Fitting an antibody to a mixed polar and apolar site on a FeoA-like protein

A surface that mixes exposed hydrophobic side chains with small polar groups poses a double problem: a binder must cover the former while replacing the hydrogen bonds that the latter make with water. The target here, a ferrous iron transporter FeoA-like domain-containing protein from Bacillota, offers such a site, with phenylalanines and isoleucines among serines and asparagines. The binder is an antibody Fv. Every structure and binding outcome described is computed, and none is measured.

Target sequence: MPLTMLSPGKEAKVNACRAKDTTKKFLEGLGIIPGVTISVISEFSGNLIVSIKGSRLALNRGVAQQVIVQV

Starting design: VH: QVQLVQSGAEVKKPGASVKVSCKASGYIFDFYNMHWVRQAPGQGLEWMGRIDTADGDTKYAPRLQDRVTMTRDTSTSTVYMELSSLRSEDTAVYYCARGLVEGLDYWGQGTTVTVSS VL: DVVMTQSPLSLPVTLGQPASISCKSSQSVVNRVGNRFLNWFQQRPGQSPRRLIYWASNRASGVPDRFSGSGSGTDFTLKISRVEAEDVGVYYCMQYLHRPYTFGQGTRLEIK

Here is the predicted structure of the unmutated complex.
Amino acid sequence: MPLTMLSPGKEAKVNACRAKDTTKKFLEGLGIIPGVTISVISEFSGNLIVSIKGSRLALNRGVAQQVIVQV
Amino acid sequence: QVQLVQSGAEVKKPGASVKVSCKASGYIFDFYNMHWVRQAPGQGLEWMGRIDTADGDTKYAPRLQDRVTMTRDTSTSTVYMELSSLRSEDTAVYYCARGLVEGLDYWGQGTTVTVSS
Amino acid sequence: DVVMTQSPLSLPVTLGQPASISCKSSQSVVNRVGNRFLNWFQQRPGQSPRRLIYWASNRASGVPDRFSGSGSGTDFTLKISRVEAEDVGVYYCMQYLHRPYTFGQGTRLEIK
């Protein structure tokens, strides 16, 4: 499911990233890669704050929808 | 460094449309929403709407929803705001502003739109 | 729409003295996890707005430490510990939890 469907406070594992080209490479450089645990800290106005490997990242909804997770 | 460079001033007649551009540089365009905020002469700030630059999703202020259209061109890192059926009260400076969770962190230089008979 | 009410609307201040601006919202601008969606902006004469404070109390990069923000729920304050000549301008609060995003009316800070 897209990361945008993960409820705040829930954890999931990254399955895939559907983003293209430089966006995908940049997300992978931030640690958003298959098998990594990700959680949603907060969501507002379509923007997400997520936690990955103890770091917080901000993603707009359009980017977050391209990260596919499994609970 | 982040820069937002807007198109030049416009003079329009009532009933016309205006399209303002905002070219972004210094960051990954897809990762931030772009907002539009206007300021009538001697007045405060009014949020007009925003576009998610990654998927093109838009949210508009209800007051303007029937007249405003926002689009983006990811190949040129440019956002456009079009306002139709112009009235004298649309005379304002129009700003683009980059936004995410920390809200409207960088602003363009502003574009003056004058609507006069 | 969430109404943002600033006071005072005009704020004459002597150089070197403190200044305080109130911003009150008609609804809470704090989400369920405690994030405060309240920013402060400064607009100097003839310039674009500049973000001073985000999340009610976080100073933006390059903003002098004489600026501070506080508050929660519906009640927020911007303080300037010692006003300097370059602080002249209009200050706006903005909420961005609820759509449409809304600004206060502005507070004009002047040196008297």
């Amino acid at each position: 499911m897209p990361l945008t469907m993960l409820s705040p406070g829930k954890e999931a594992k990254v399955n895939a990233c559907r983003a293209k080209d430089t966006t995908k490479k940049f997300l992978e450089g931030l640690g958003i890669i298959p098998g990594v645990t990700i959680s949603v800290i907060s969501e507002f106005s379509g923007n997400l704050i997520v936690s990955i490997k103890g770091s917080r990242l901000a993603l707009n909804r359009g980017v977050a929808q391209q990260v596919i997770v499994q609970v | 460094q982040v820069q937002l460079v807007q198109s030049g001033a416009e003079v329009k007649k009532p009933g016309a449309s205006v399209k303002v551009s905002c070219k972004a540089s210094g960051y990954i365009f897809d990762f931030y929403n772009m907002h539009w905020v206007r300021q009538a002469p001697g007045q405060g700030l009014e949020w007009m709407g925003r576009i998610d630059t990654a998927d093109g999703d838009t949210k508009y202020a209800p007051r303007l929803q029937d007249r405003v259209t926002m689009t983006r061109d990811t190949s040129t890192s440019t956002v456009y705001m079009e306002l139709s059926s112009l009235r004298s009260e649309d005379t304002a400076v129009y700003y683009c502003a980059r936004g995410l969770v920390e809200g409207l962190d960088y602003w363009g230089q502003g574009t003056t739109v004058t609507v006069s008979s | 729409d969430v109404v943002m009410t600033q006071s005072p609307l005009s704020l004459p201040v002597t150089l070197g003295q403190p200044a305080s601006i109130s911003c009150k919202s008609s609804q809470s601008v704090v989400n369920r996890v405690g994030n405060r969606f309240l920013n402060w902006f400064q607009q100097r004469p003839g310039q674009s707005p500049r973000r001073l404070i985000y999340w009610a109390s976080n100073r933006a990069s390059g903003v002098p430490d004489r600026f501070s923000g506080s508050g929660s729920g519906t009640d927020f304050t911007l303080k300037i510990s010692r006003v300097e000549a370059e602080d002249v301008g209009v200050y706006y609060c903005m909420q961005y939890l609820h759509r449409p995003y809304t600004f206060g009316q502005g507070t004009r800070l002047e040196i008297k």

Numbering runs sequentially along each chain. In the starting model, the first two heavy-chain loops meet the target's helices around Phe26 and Gly62, the third lies across the strands bearing Asn47 and Ala58, and the light chain reaches target Phe44 and Ser45. Each step edits the running best, initially this design, and only improvements are carried forward.

The first step changes heavy-chain leucine 100 to glutamine, replacing a side chain that rests against target Asn47, Ala58 and Asn60. For binding, the edit is predicted to be detrimental. The variant cannot be placed reliably on the target, perhaps because an amide is costlier to bury here than a hydrocarbon.

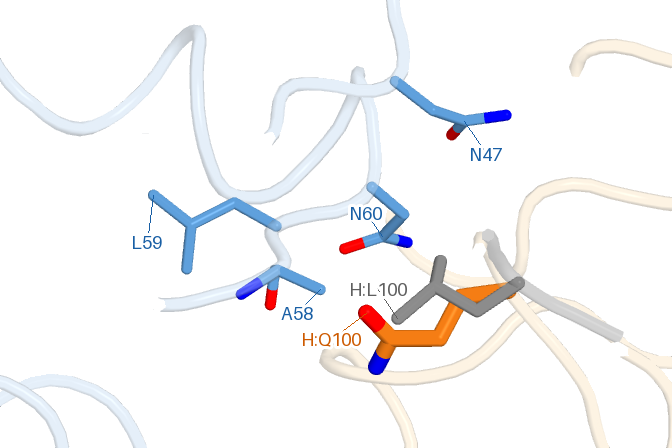
Heavy-chain leucine 100 to glutamine, with the old side chain in gray, the new one in orange, and target Asn47, Ala58, Leu59 and Asn60 in blue. Throughout, dashed lines are the polar contacts of just the one model drawn; the description keeps to bonds found in a majority of the models.

Consider heavy-chain aspartate 52 to tyrosine. The aspartate hydrogen-bonds to target Asn60 and the backbone of Gly62. Relative to the running best, predicted affinity is greatly lowered. No dependable complex emerges, and the ring is probably too large to substitute for a compact acceptor.

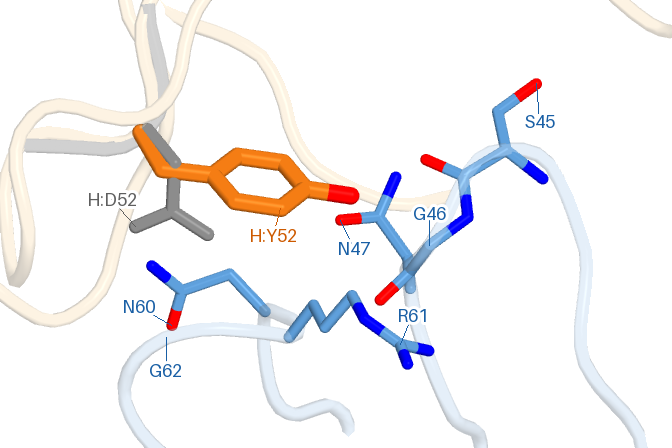
Heavy-chain aspartate 52 to tyrosine, laid onto the earlier pose beside target Asn60, Arg61 and Gly62.

The next step pairs heavy-chain leucine 100 to tryptophan with valine 101 to leucine. The leucine covers target Asn47, Ala58 and Asn60, and the valine covers Phe44, Ile49 and Ala58. Introducing both sharply decreases predicted affinity and leaves the binding mode uncertain. Crowding against the strands is plausible, though either edit could be responsible.

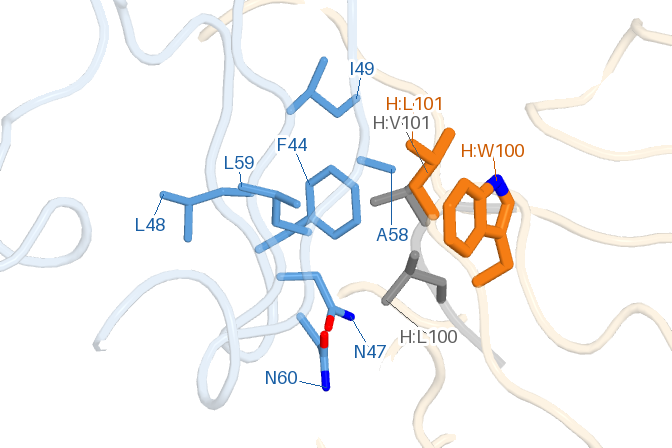
Heavy-chain leucine 100 to tryptophan and valine 101 to leucine, laid onto the earlier pose near target Phe44, Asn47 and Ala58.

Heavy-chain asparagine 33 to leucine and leucine 100 to valine alter two neighbours of target Asn47, the first of them hydrogen-bonded to it. This variant is expected to bind far less tightly than the running best. Its placement is unresolved, but leucine cannot make that bond, and the shorter valine may cover less of the strand.

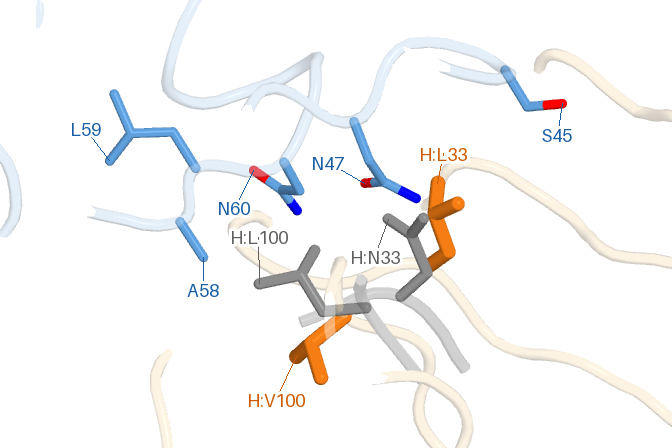
Heavy-chain asparagine 33 to leucine and leucine 100 to valine, near target Asn47, Ala58 and Asn60.

Heavy-chain aspartate 52 to glutamate lengthens the acid bonded to target Asn60 and Gly62 by one methylene. Affinity is estimated to be much lower than that of the running best, with no trustworthy structure. Since charge is conserved, the position of the carboxylate is probably what matters.

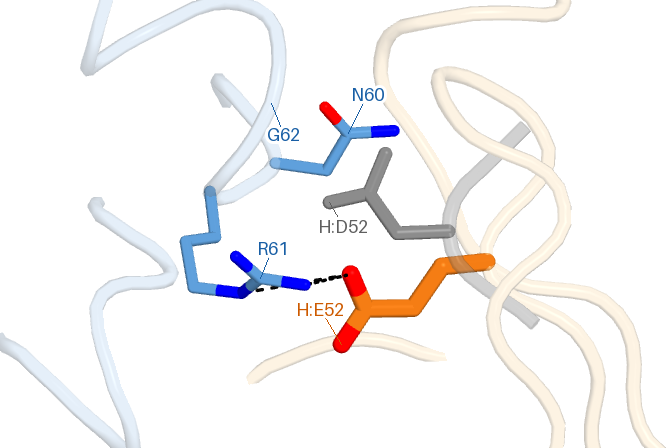
Heavy-chain aspartate 52 to glutamate, beside target Asn60, Arg61 and Gly62.

Light-chain asparagine 58 to lysine comes with light-chain arginine 99 to serine. The asparagine has no consistent target partner, and the arginine only grazes target Ser45. The binder bearing both is predicted to outperform the running best, and replaces it. Neither new residue holds a contact with the target, so the contacts do not explain the gain.

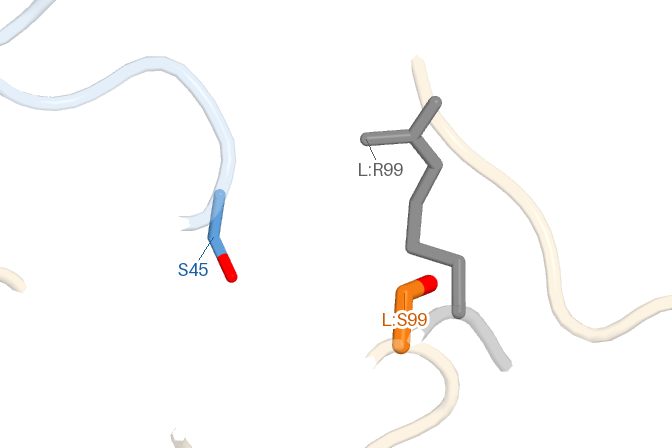
Light-chain arginine 99 to serine, near target Ser45.

Heavy-chain leucine 100 to serine shrinks the side chain over target Asn47, Ala58 and Asn60. The computed effect on binding is detrimental. Serine merely brushes Asn47, and although heavy-chain Phe31 and Val101 gain contacts, heavy-chain Asp52 and Asp55 lose some. Taken with the glutamine result, this suggests that the position needs apolar bulk.

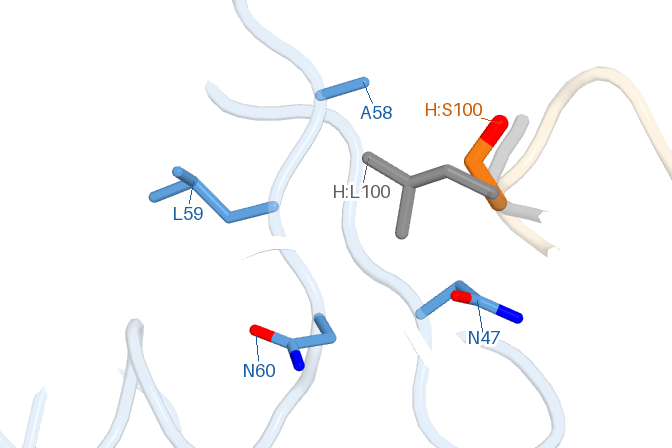
Heavy-chain leucine 100 to serine, near target Asn47, Ala58 and Asn60.

Consider heavy-chain aspartate 52 to glutamate together with light-chain tyrosine 96 to phenylalanine. The aspartate now bonds to target Asn60 and the backbones of Arg61 and Gly62, while the tyrosine skims target Phe44. Predicted affinity is lowered steeply, and no clear pose results. The glutamate, damaging alone, is the likelier cause.

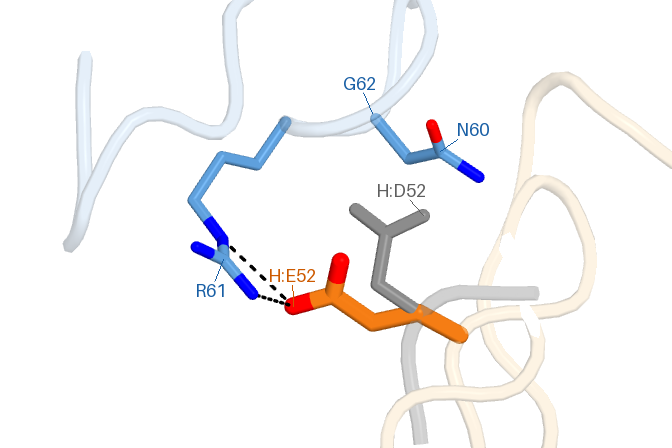
Heavy-chain aspartate 52 to glutamate, with target Asn60, Arg61 and Gly62.

Heavy-chain alanine 54 to valine and light-chain tyrosine 96 to isoleucine replace a methyl lying against target Gly62 and a ring at the edge of target Phe44. Introducing them greatly decreases modelled affinity, and the new contacts cannot be assigned. Glycine permits a close approach that may leave no room for valine, but the edits are not separated.

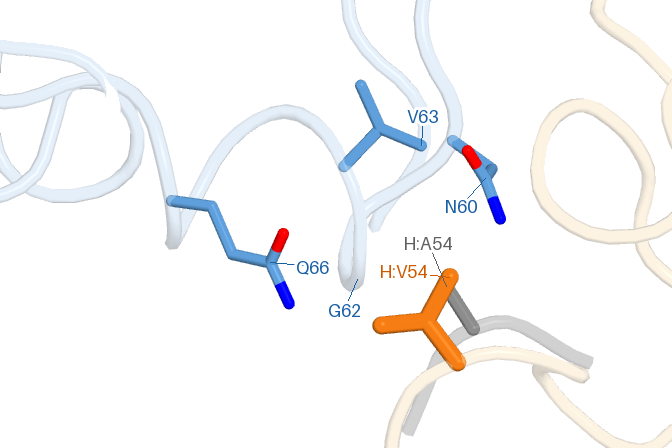
Heavy-chain alanine 54 to valine, near target Gly62, Val63 and Gln66.

The following step combines heavy-chain aspartate 57 to serine with light-chain asparagine 31 to aspartate. The old aspartate forms a salt bridge with target Arg61, and the asparagine just reaches target Ser42. This variant is predicted to bind far more tightly and becomes the running best. Light-chain Asp31 hydrogen-bonds to Ser42, light-chain Arg32 bonds to the backbone of target Ile41, and light-chain Leu97 engages target Phe44 and Ser45. In the heavy chain, Ser57 has no lasting contact, Asp55 also loses its bridge to Arg61, and Val101 leaves target Ile49. A stronger acceptor for the Ser42 hydroxyl may seat the light chain better, although this step alone cannot divide the credit.

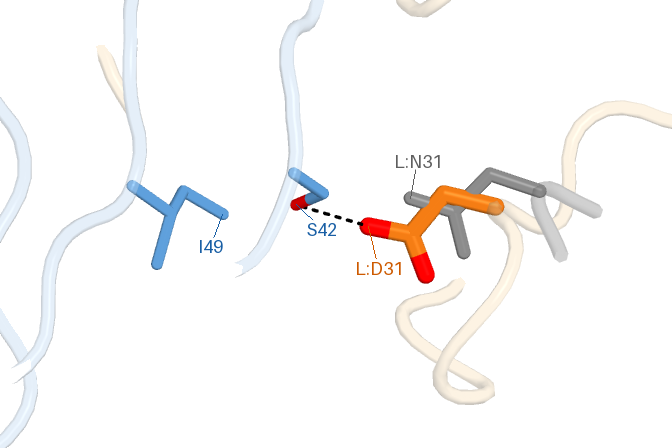
Light-chain asparagine 31 to aspartate, near target Ser42 and Ile49.

Heavy-chain alanine 54 to serine accompanies light-chain tyrosine 101 to lysine. The alanine sits against target Gly62 and Val63, and the tyrosine against target Ser45. Estimated affinity is far below that of the running best, and the complex is poorly defined. Burying either a new hydroxyl or a new charge could account for this.

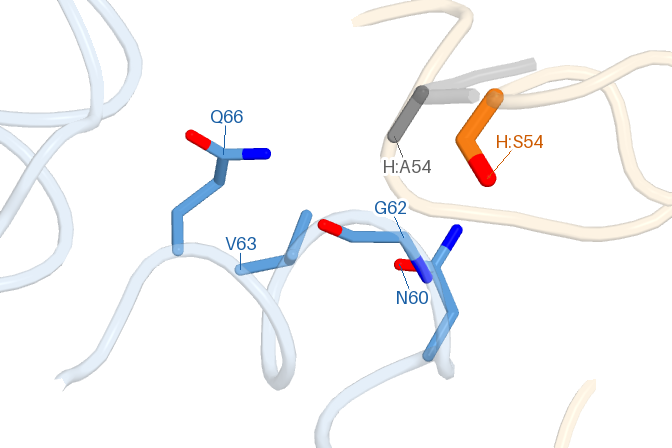
Heavy-chain alanine 54 to serine, near target Gly62, Val63 and Gln66.

Light-chain valine 33 to asparagine and asparagine 35 to aspartate alter a contact with target Ile41 and faint ones with Ser42 and Ile49, respectively. The resulting binder is predicted to underperform the running best. The new asparagine bonds to the Ile41 backbone and the aspartate pairs with target Arg56, but light-chain Asp31 and Arg32 lose their hydrogen bonds and light-chain Leu97 leaves target Phe44. The new polar contacts appear to displace more valuable ones.

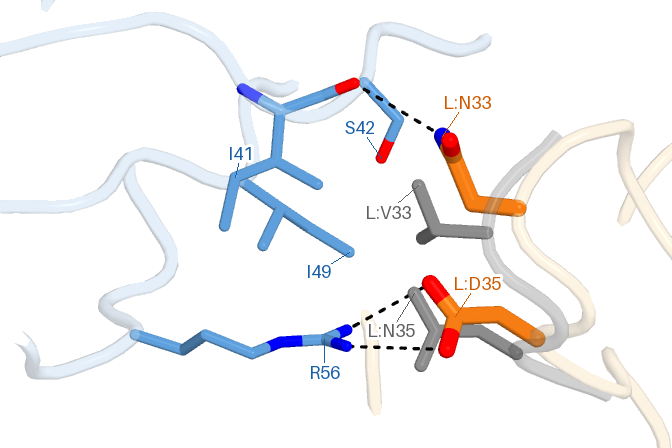
Light-chain valine 33 to asparagine and asparagine 35 to aspartate, near target Ile41, Ser42 and Arg56.

Light-chain aspartate 31 to serine replaces the hydrogen-bond partner of target Ser42. As far as predicted binding goes, the edit is strongly detrimental. The serine makes no stable contact, and light-chain Arg32, Val33 and Leu97 lose interactions with target Ile41 or Phe44. This isolated edit supports the inference that the aspartate anchors its neighbours.

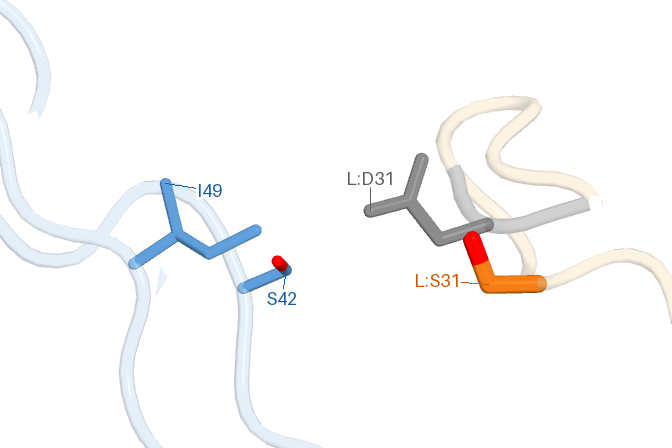
Light-chain aspartate 31 to serine, near target Ser42 and Ile49.

Consider light-chain tyrosine 101 to histidine, where the tyrosine leans on target Ser45. Predicted affinity is raised, and the edit joins the running best. Histidine itself scarcely meets Ser45, but the light-chain His98 backbone now bonds to that residue, heavy-chain Leu100 reaches target Phe44, and light-chain Arg32 reaches target Pro8. The smaller ring may let the surrounding loops settle closer.

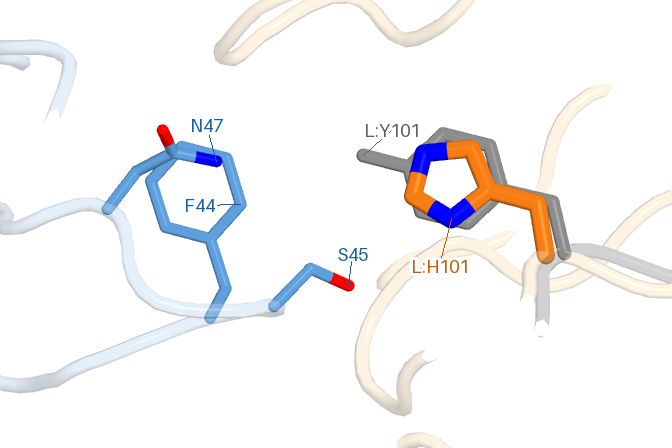
Light-chain tyrosine 101 to histidine, near target Phe44, Ser45 and Asn47.

Heavy-chain aspartate 30 to glutamate extends a residue that bonds to target Thr23 and, through its backbone, to target Asn60. Introducing it leaves predicted affinity about unchanged, and it is not retained. The Thr23 bond disappears, the backbone bond survives, and heavy-chain Val101 regains target Ile49. The side-chain bond seems either minor or readily offset.

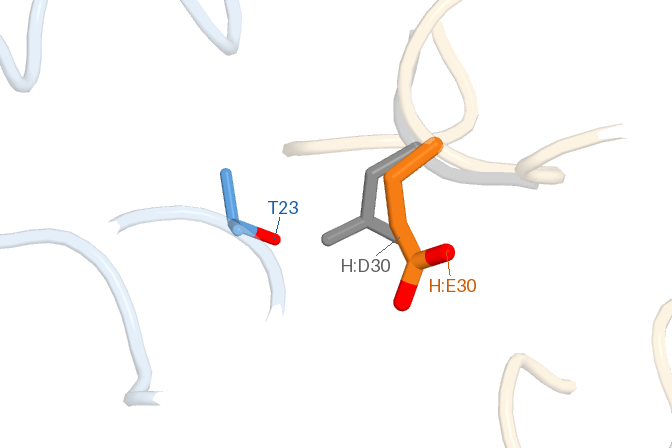
Heavy-chain aspartate 30 to glutamate, beside target Thr23.

Heavy-chain phenylalanine 31 to leucine is tried with light-chain aspartate 31 to isoleucine. The ring nestles among target Thr23, Phe26, Leu27 and Val63, and the aspartate bonds to target Ser42. The variant is expected to bind less tightly than the running best. Leucine retains only Phe26 and Val63, while isoleucine forfeits the bond and lightly meets target Ser42 and Ile49. Both losses may contribute.

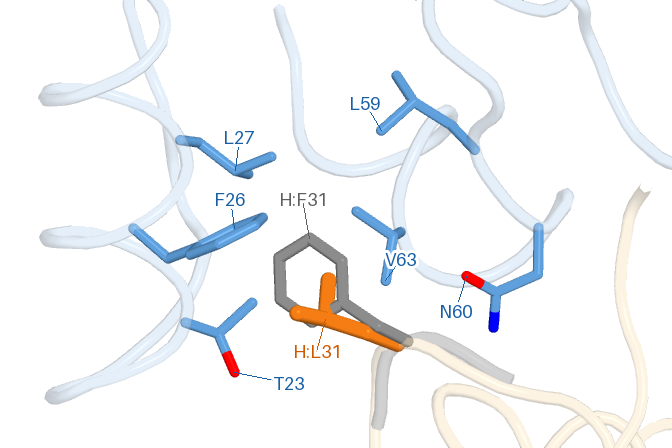
Heavy-chain phenylalanine 31 to leucine, among target Thr23, Phe26, Leu27 and Val63.

Heavy-chain leucine 100 to glutamine and valine 101 to tryptophan replace the pair covering target Phe44, Asn47, Ala58 and Asn60. Affinity is estimated to be lower than that of the running best. Glutamine bonds to the Ala58 backbone, and tryptophan spreads over target Phe44, Ile49, Arg56, Leu57 and Ala58, yet light-chain Asp31 and Arg32 lose contacts. The local gains probably come at the expense of the leucine's coverage and the light chain's fit.

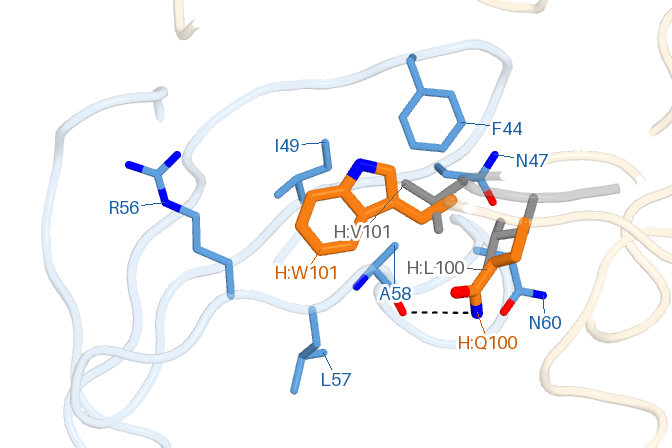
Heavy-chain leucine 100 to glutamine and valine 101 to tryptophan, near target Phe44, Ile49, Arg56 and Ala58.

Heavy-chain asparagine 33 to alanine replaces the amide bonded to target Asn47. The binder bearing it is predicted to underperform the running best by a wide margin, with no credible pose. Because alanine is unlikely to clash, the missing hydrogen bond is the probable cause, consistent with the earlier variant carrying leucine here.

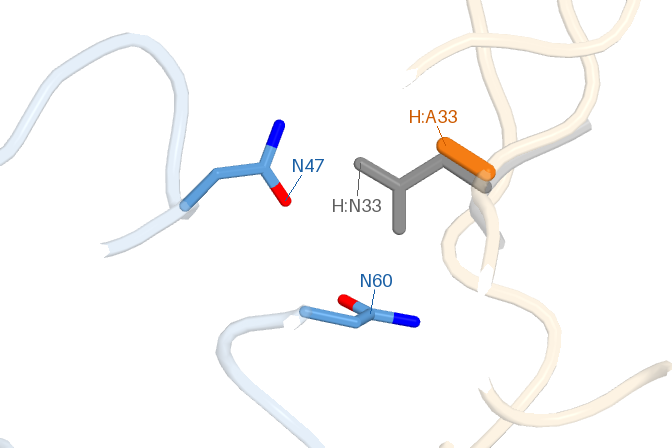
Heavy-chain asparagine 33 to alanine, near target Asn47 and Asn60.

The best design overall is predicted to bind far better than the start, with a confidently modelled interface. It carries heavy-chain aspartate 57 to serine and, in the light chain, asparagine 31 to aspartate, asparagine 58 to lysine, arginine 99 to serine and tyrosine 101 to histidine.

Final design: VH: QVQLVQSGAEVKKPGASVKVSCKASGYIFDFYNMHWVRQAPGQGLEWMGRIDTADGSTKYAPRLQDRVTMTRDTSTSTVYMELSSLRSEDTAVYYCARGLVEGLDYWGQGTTVTVSS VL: DVVMTQSPLSLPVTLGQPASISCKSSQSVVDRVGNRFLNWFQQRPGQSPRRLIYWASKRASGVPDRFSGSGSGTDFTLKISRVEAEDVGVYYCMQYLHSPHTFGQGTRLEIK

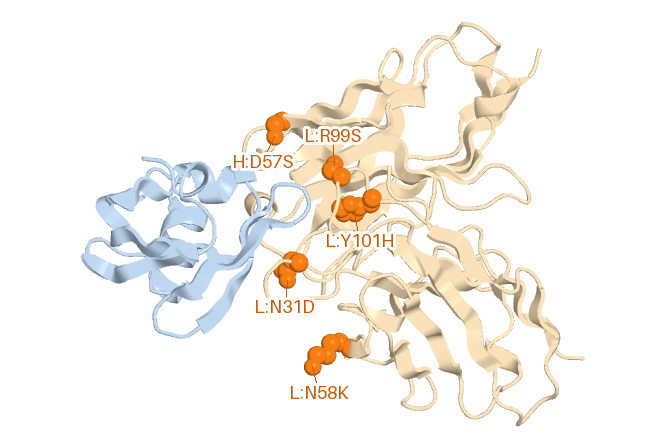
The final complex, with the target in pale blue, the binder in pale orange, and side chains that differ from the start as orange spheres.

Against this target, the predictions favor short, precisely placed polar side chains: heavy-chain Asp52 at target Asn60 and the adjoining backbone, heavy-chain Asn33 at target Asn47, and light-chain Asp31 at target Ser42. Between these anchors they favor apolar heavy-chain Leu100 over the strands, and histidine over tyrosine at light-chain 101. Paired edits suggest, less firmly, keeping aromatic heavy-chain Phe31 against the helices, compact heavy-chain Val101 on target Phe44, small heavy-chain Ala54 against target Gly62, and apolar light-chain Val33 on target Ile41. They disfavor lengthening heavy-chain Asp52, removing any anchor, making heavy-chain 100 polar, and adding bulk or salt bridges that disturb the light chain's hold on target Ile41 to Ser45.